The target was a KTSC domain-containing protein from Winslowiella, and the sequence used may represent a single domain of it. The binder was a 91-residue minibinder.

Target sequence: MKRRSVNSSKIHTVAYDMENKLLEIEFQQRDIYRYQQVPLTVFHLLMAAESKGQFFAENIRHHYPANRIG

Starting binder sequence: MRRIELSDRARRYAREVVAELDGQGDVEVEIILRSSSREEQIRKVKFVLAGSYSGDEDEVERLLREVGDARLARQFEAFARAVLEELRRRR

Structure prediction before any mutation:
Amino acid sequence: MKRRSVNSSKIHTVAYDMENKLLEIEFQQRDIYRYQQVPLTVFHLLMAAESKGQFFAENIRHHYPANRIG
Amino acid sequence: MRRIELSDRARRYAREVVAELDGQGDVEVEIILRSSSREEQIRKVKFVLAGSYSGDEDEVERLLREVGDARLARQFEAFARAVLEELRRRR
């Protein structure tokens, strides 16, 4: 899983695992959450978003099974 | 249908996606560019971006609508068009 730094007031890094459809988001507070069953299309749109924090809140946070991993 | 204007961030990311596609070899890119129409090229780009090489475009759009409203599907199409433009520009 390749982790990338992003320019966002709320999100610090993003990583995506295509084989397992896992999206990991590290927030600026350094907590890390794993979202399951995230389509690759949604990951691409998150990465393309002008406001990644807003995209996350509207389209990811409550749409996929999630757990904290760090 | 109204065109969605892409931001500079979206266009930069599209260039990154195209660079990764070129680095994986020419097979998928050649299949896209050999299509007989621009509309078919866009459809194939959508399949590649969804990770669905078998090509069920309706399934991809349905999944996007289930996550959000039809707005996400329009954003995905606009992004796919940007990826195609970059693929053609590099040729």
């Amino acid at each position: 899983m390749k982790r990338r730094s992003v320019n966002s007031s709320k999100i610090h890094t993003v990583a995506y695992d295509m084989e397992n459809k896992l999206l990991e988001i590290e927030f600026q507070q350094r907590d890390i959450y794993r979202y399951q069953q995230v389509p690759l299309t949604v990951f691409h749109l998150l990465m393309a978003a002008e406001s990644k924090g807003q995209f996350f809140a509207e389209n990811i946070r409550h749409h996929y099974p999630a757990n904290r991993i760090g | 249908m109204r065109r969605i204007e892409l931001s500079d961030r979206a266009r930069r990311y599209a260039r990154e996606v195209v660079a990764e596609l070129d680095g994986q070899g020419d097979v998928e890119v050649e299949i896209i560019l050999r299509s007989s129409s621009r509309e078919e090229q866009i459809r194939k780009v959508k399949f590649v971006l969804a990770g669905s090489y078998s090509g069920d475009e309706d399934e991809v759009e349905r999944l996007l609508r289930e996550v959000g409203d039809a707005r996400l599907a329009r954003q995905f199409e606009a992004f796919a068009r940007a990826v195609l433009e970059e693929l053609r520009r590099r040729r």

The site centred on a largely helical stretch of the target, from Leu40 to Asn59, which included His44, Leu45, Ala48 and the loop residue Glu50. All structures and outcomes were predicted by computer, not measured in an assay. Each step introduced mutations into the binder and was compared with the parent sequence, the best design up to that point.

Step 1 changed Tyr13 to Ser, Leu49 to Thr and Gly51 to Tyr, and the modelled interface deteriorated sharply. In the parent, Tyr13 on helix 1 hydrogen-bonded to target His44 and lay against target His44, Met47 and Ala48. Leu49 on helix 3 met the same histidine through its side chain and a backbone hydrogen bond, while loop residue Gly51 only grazed target Leu40. The variant could not be placed reliably. Shrinking the side chains around the histidine was a plausible cause, although no mutation was isolated.

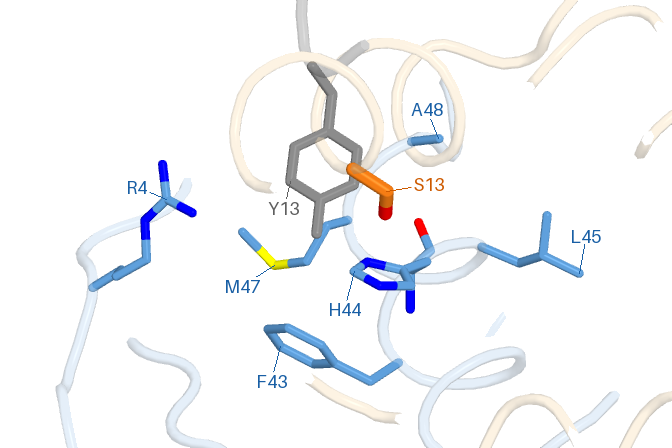
Tyr13 to Ser near target His44, Met47 and Ala48, with the old side chain in gray, the new one in orange and target residues in blue. The close-ups each come from a single predicted structure, whose polar contacts are dashed; the text goes by what most predictions agree on, which may be fewer bonds.

Step 2, Tyr13 to His, Glu16 to Pro and Phe76 to Asn, came out far behind in the prediction and gave no dependable binding geometry. Besides replacing the tyrosine, it removed the salt bridge from Glu16 to target Arg4 and the ring of Phe76, on helix 5, that rested on target Thr41. Proline could also have distorted helix 1.

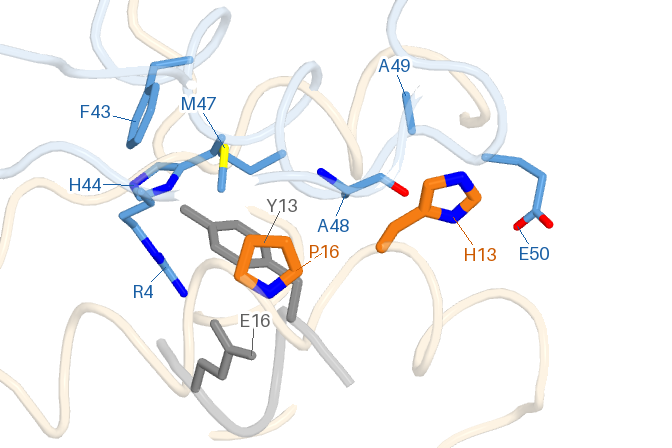
Tyr13 to His and Glu16 to Pro, with target Arg4, His44, Met47 and Ala48.

In step 3, Leu49 to Ala, Val67 to Ile and Gln75 to Met were together expected to reduce affinity greatly. Val67 on helix 4 had contacted target Val42 and Tyr64, and Gln75 on helix 5 had brushed target Leu45. The complex was too uncertain to reveal new contacts. Alanine would offer target His44 much less surface than leucine, but its share of the loss was unresolved.

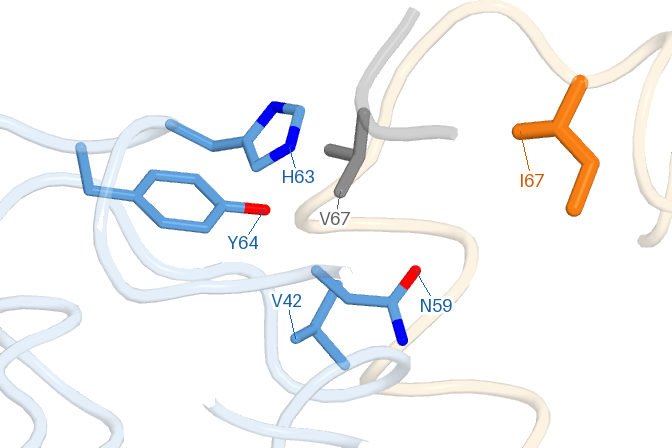
Val67 to Ile, with target Val42 and Tyr64.

Step 4 changed only Leu49 to Tyr, and the modelled interface again deteriorated severely. No reliable arrangement of the two proteins remained. This single mutation suggested that a large, flat ring could not stand in for the branched aliphatic side chain beside target His44.

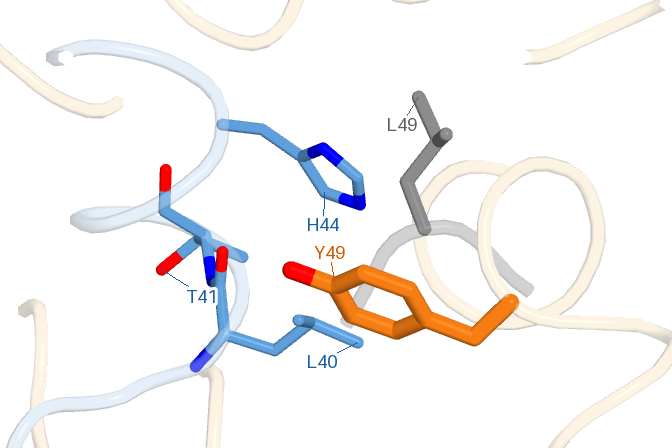
Leu49 to Tyr, with target Leu40, Thr41 and His44.

Step 5, Glu20 to Ile, left the prediction essentially unchanged, and the parent was retained. The glutamate on helix 1 had only skimmed target Lys2, and the isoleucine found no lasting partner, so little appeared to be lost or gained.

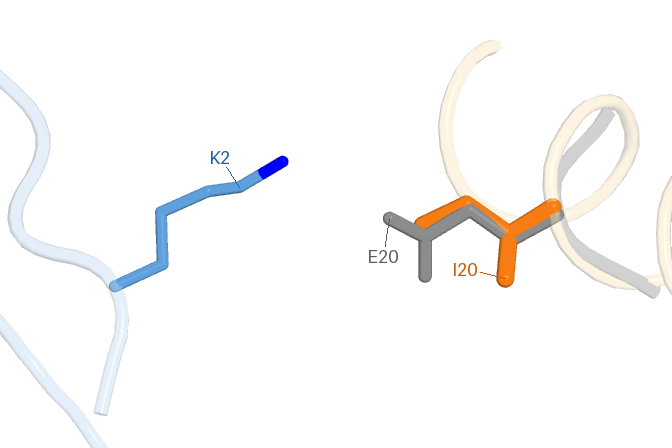
Glu20 to Ile, with target Lys2.

In step 6, Arg9 to Ala was expected to enhance affinity and was carried forward. The arginine, early in helix 1, had hydrogen-bonded to the backbone of target Asn7 and Glu50 and leaned on the latter, but it also sat near the like charge of target Lys52. Alanine made only light contact with target Ala48, Ala49 and Glu50, while binder Ala10 gained a backbone-to-backbone hydrogen bond with target Ala48. Relief of repulsion and a closer main-chain approach may have outweighed the lost bonds.

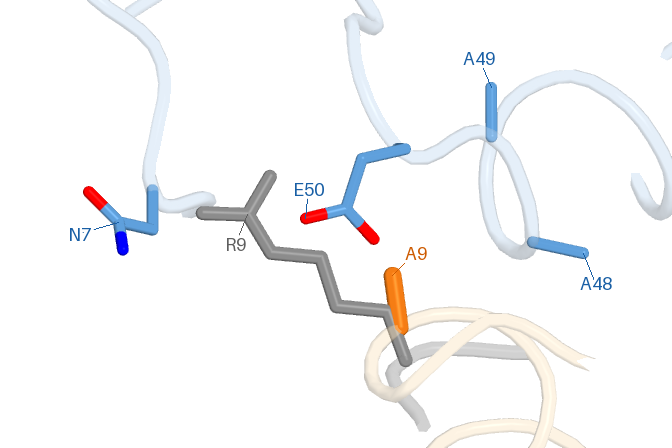
Arg9 to Ala, with target Asn7, Ala48, Ala49 and Glu50.

Step 7 combined Ser7 to Gly, Asp8 to Arg and Glu39 to Asp, and the modelled interface improved, making this the new parent. Ser7, in the loop before helix 1, had rested against target Glu50, which glycine scarcely reached. Asp8 had lacked a stable partner, whereas Arg8 hydrogen-bonded to that glutamate through its backbone, as Ala10 now did too. Position 39 on helix 3 stayed out of contact. The first turn of a helix exposes amide groups that suit a carboxylate, and removing a nearby negative charge may have helped, although the mutations were not tested separately.

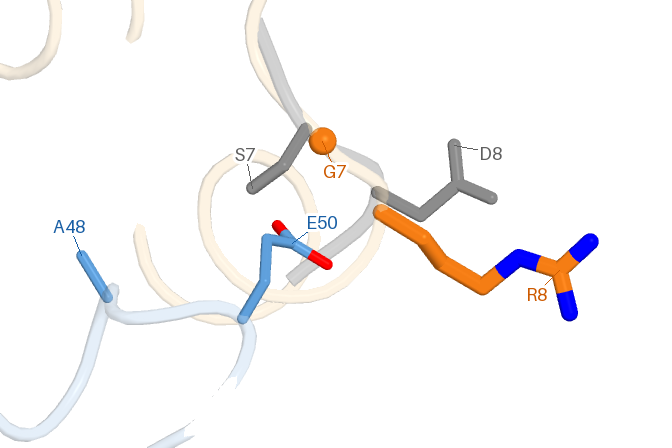
Ser7 to Gly and Asp8 to Arg, with target Ala48 and Glu50.

With Ala10 to Leu, Leu49 to Met and Phe76 to Met, step 8 fell far behind in the prediction. The parent's Ala10 had lain against target Ala48, with its backbone bonded to that residue and to target Glu50, and Phe76 had covered target Thr41 and Leu45. The variant had no trustworthy placement. Leucine may have crowded the close approach at position 10, or flexible methionines may have fitted poorly at the other positions.

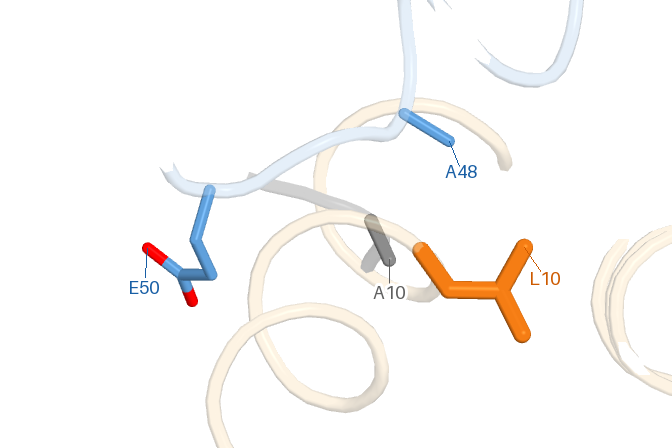
Ala10 to Leu, with target Ala48 and Glu50.

Step 9 introduced Arg2 to Pro, Ala10 to Gly and Asp26 to Pro, which came out ahead in the prediction and were all kept. Position 2 in the opening loop and position 26 on helix 2 had no persistent target contact before or after. Gly10 gave up the side-chain contact with target Ala48 but preserved the backbone bonds to target Ala48 and Glu50, and Phe79 on helix 5 gained contact with target His44. Glycine may have allowed closer seating, though the prolines could instead have helped by stiffening the binder.

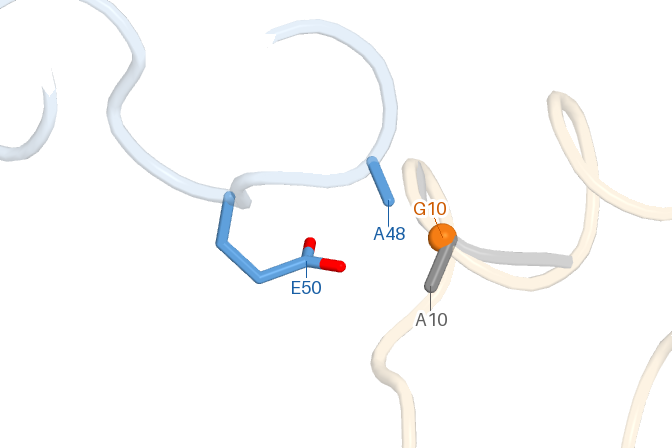
Ala10 to Gly, with target Ala48 and Glu50.

Step 10, Ala9 to Val, was expected to reduce affinity substantially. Both residues lay against target Glu50 and bonded to it through the backbone. Elsewhere, binder Glu66 picked up target Pro39, and Val67 moved from target Val42 to Thr41. These contacts did not explain so large a loss, although the results with both arginine and valine suggested that position 9 favored a small residue.

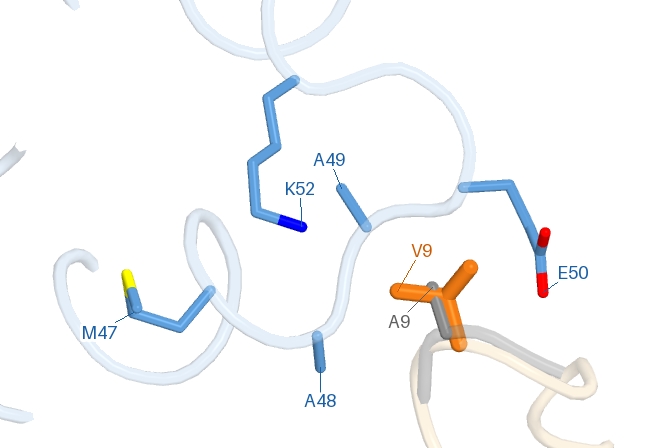
Ala9 to Val, with target Ala48, Glu50 and Lys52.

In step 11, Met1 to Gly, Leu63 to Pro and Phe76 to Leu caused the modelled interface to deteriorate markedly. Position 1 remained out of contact, Pro63 lost the leucine's slight touch on target Lys21, and Leu76 still met target Thr41 and Leu45. However, Leu49 lost its hold on target His44, and Val67 left target Val42. A proline in helix 4 or a smaller side chain at position 76 could have shifted these neighbouring parts of the binder.

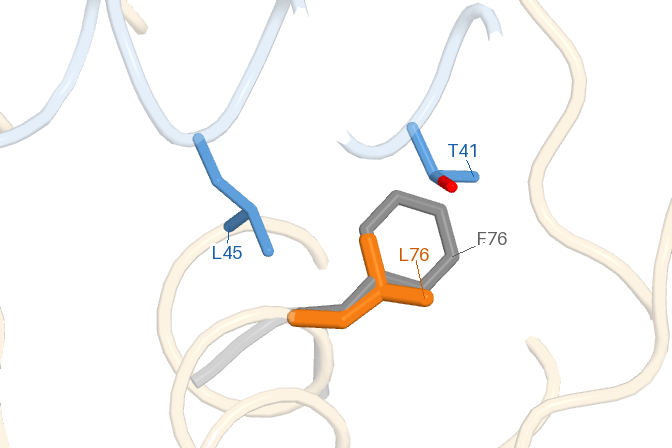
Phe76 to Leu, with target Thr41 and Leu45.

Step 12, Gln75 to Glu, made no appreciable difference to the prediction and was not adopted. The similarly shaped side chains both rested on target Leu45, suggesting that this contact was indifferent to charge. Val67 again traded target Val42 for Thr41, here without evident cost.

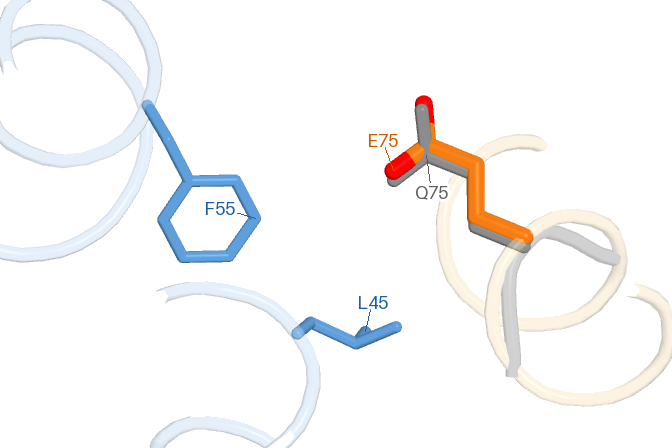
Gln75 to Glu, with target Leu45 and Phe55.

Step 13 tested Met1 to Gly alone, which came out level with the parent and was set aside. Neither terminal residue engaged the target, and the loss of the contact between Val67 and target Val42 was tolerated. The decline in step 11 therefore more likely arose from position 63, position 76 or both.

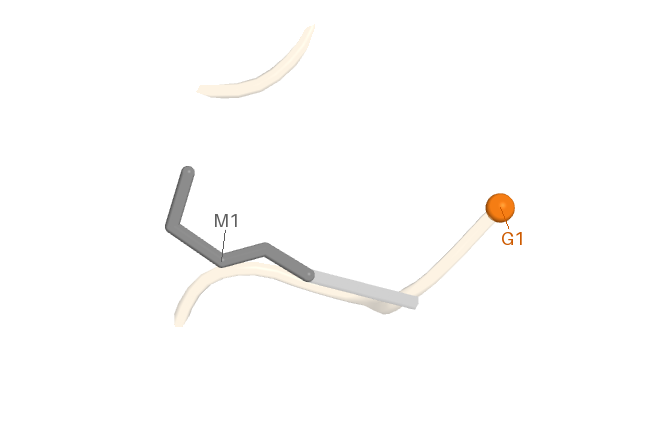
Met1 to Gly, with no target residue near enough to be drawn.

Step 14 made the mutations Ala50 to Gly, Gln75 to Leu and Phe76 to Val, and a large reduction in affinity was expected. Ala50 on helix 3 had lightly touched target Leu40 and Thr41, while Gln75 and Phe76 shared target Leu45. The prediction did not settle on a credible complex. Valine may have been too short to replace the ring, and glycine may have loosened the helix next to Leu49.

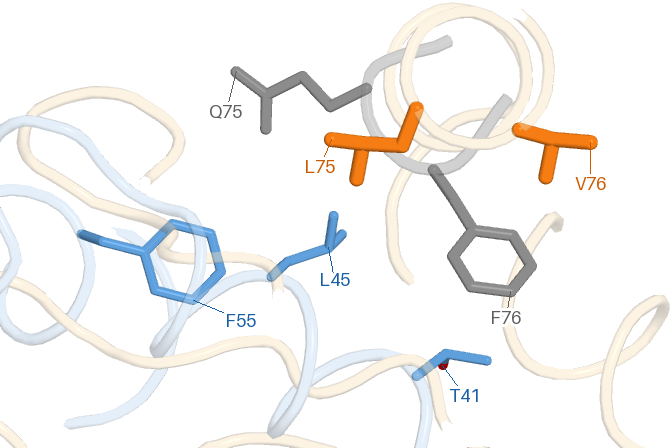
Phe76 to Val and Gln75 to Leu, with target Thr41, Leu45 and Phe55.

In step 15, Leu49 to Phe placed the design well behind its parent in the prediction. Phenylalanine kept neither the side-chain contact nor the backbone bond with target His44, and Phe79 lost target Ala48. As with tyrosine, the ring seemed not to fit, so hydrophobicity alone appeared insufficient.

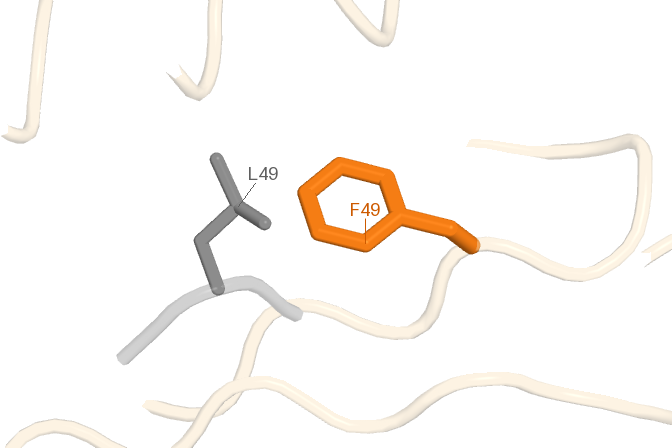
Leu49 to Phe, with no target residue near enough to be drawn.

Step 16 combined Arg8 to Phe, Glu20 to Gln and Leu49 to Phe, and the modelled interface deteriorated heavily. In this parent, the Arg8 backbone bonded to target Glu50, and Glu20 had come to form a salt bridge with target Arg4, which neutral glutamine could not reproduce. The variant's placement was unreliable. Because Phe49 alone had caused a large loss, little could be inferred about the other mutations.

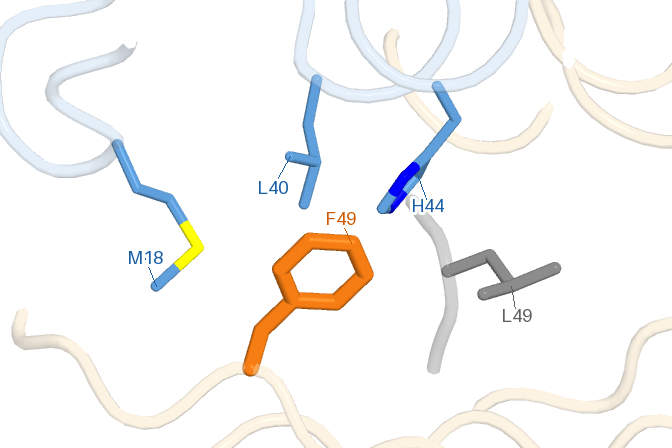
Leu49 to Phe, with target Met18, Leu40 and His44.

Step 17, Leu49 to Asn, was expected to reduce affinity severely. Asparagine, close to leucine in size but polar, made no sustained contact with the target, and a new contact between binder Glu66 and target Pro39 did not compensate. Taken with the aromatic variants, this implied that both the shape and the nonpolar character of leucine mattered beside target His44.

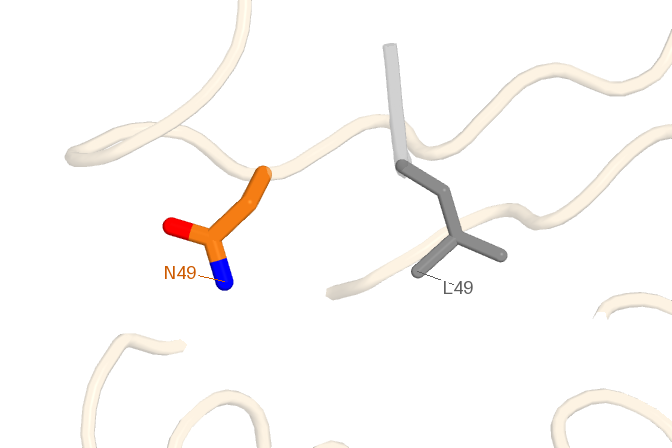
Leu49 to Asn, with no target residue near enough to be drawn.

In step 18, Val67 to Tyr left the modelled interface about as good as before, and the parent stood. Valine had rested on target Val42, whereas tyrosine had no regular partner. In agreement with steps 12 and 13, this contact appeared dispensable.

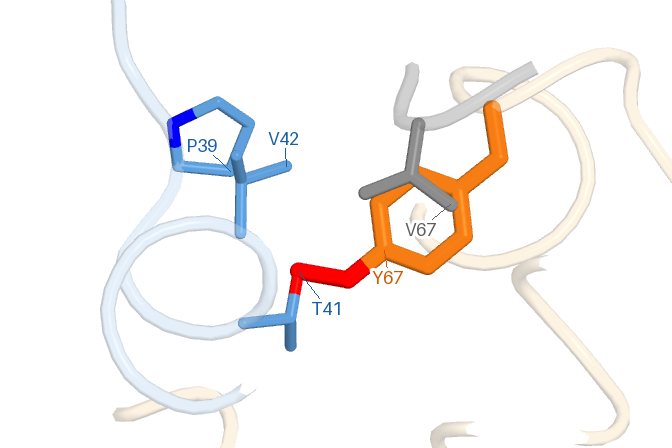
Val67 to Tyr, with target Pro39, Thr41 and Val42.

Step 19 changed Glu20 to Tyr, Leu63 to Tyr and Phe79 to Gln, and came out far behind in the prediction, with no convincing complex. It removed the charge paired with target Arg4, altered a marginal contact with target Lys21, and replaced the ring that lay on target His44 and Ala48. Losing that central nonpolar surface was a plausible cause, but was not isolated.

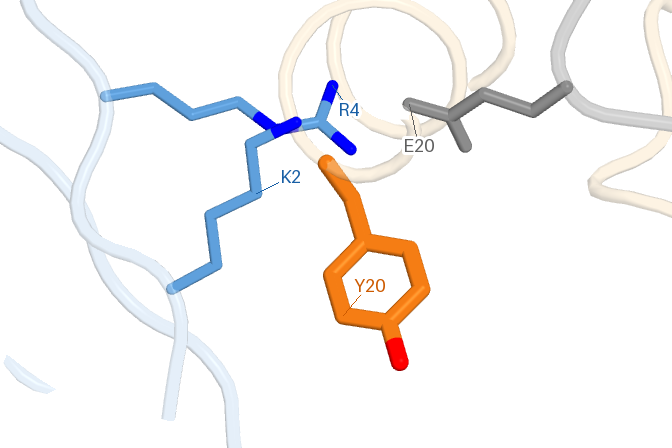
Glu20 to Tyr, with target Lys2 and Arg4.

The best design overall was that of step 9, which came out far ahead of the start in the prediction and had a confidently modelled interface. It carried Arg2 to Pro, Ser7 to Gly, Asp8 to Arg, Arg9 to Ala, Ala10 to Gly, Asp26 to Pro and Glu39 to Asp.

Final binder sequence: MPRIELGRAGRRYAREVVAELDGQGPVEVEIILRSSSRDEQIRKVKFVLAGSYSGDEDEVERLLREVGDARLARQFEAFARAVLEELRRRR

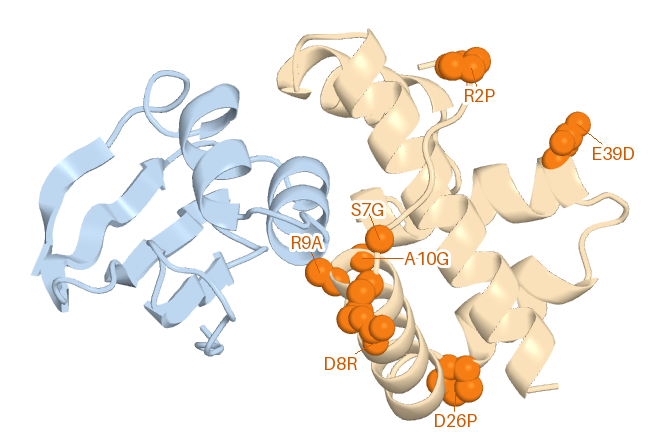
The whole final complex, with the target in pale blue, the binder in pale orange and side chains that differ from the start as orange spheres.

The predictions favored a binder that presented its main chain to target Glu50 and Ala48 at the start of helix 1. Binder residues 7 to 10 all bonded to that glutamate through the backbone, with small residues at positions 7, 9 and 10 and arginine at position 8. Alanine at position 9 was preferred both to valine and to an arginine lying near target Lys52.

Around target His44, the predictions favored leucine at binder position 49, where aromatic residues and asparagine were each strongly disfavored. Binder Tyr13 and Phe79 added rings against target His44 and Ala48, and Phe76 covered target Thr41 and Leu45. Every variant that replaced one of these rings fared much worse, though always with other mutations present. Binder Leu72 supplied nonpolar contact with target Leu45, Phe55 and Asn59 but was never varied. Binder positions 1, 67 and 75 each tolerated a substitution, as did position 20 before its salt bridge appeared. The changes to avoid, as modelled, were added bulk beside the target's Glu50 loop and disturbance of the leucine and aromatic rings gathered around its His44 helix.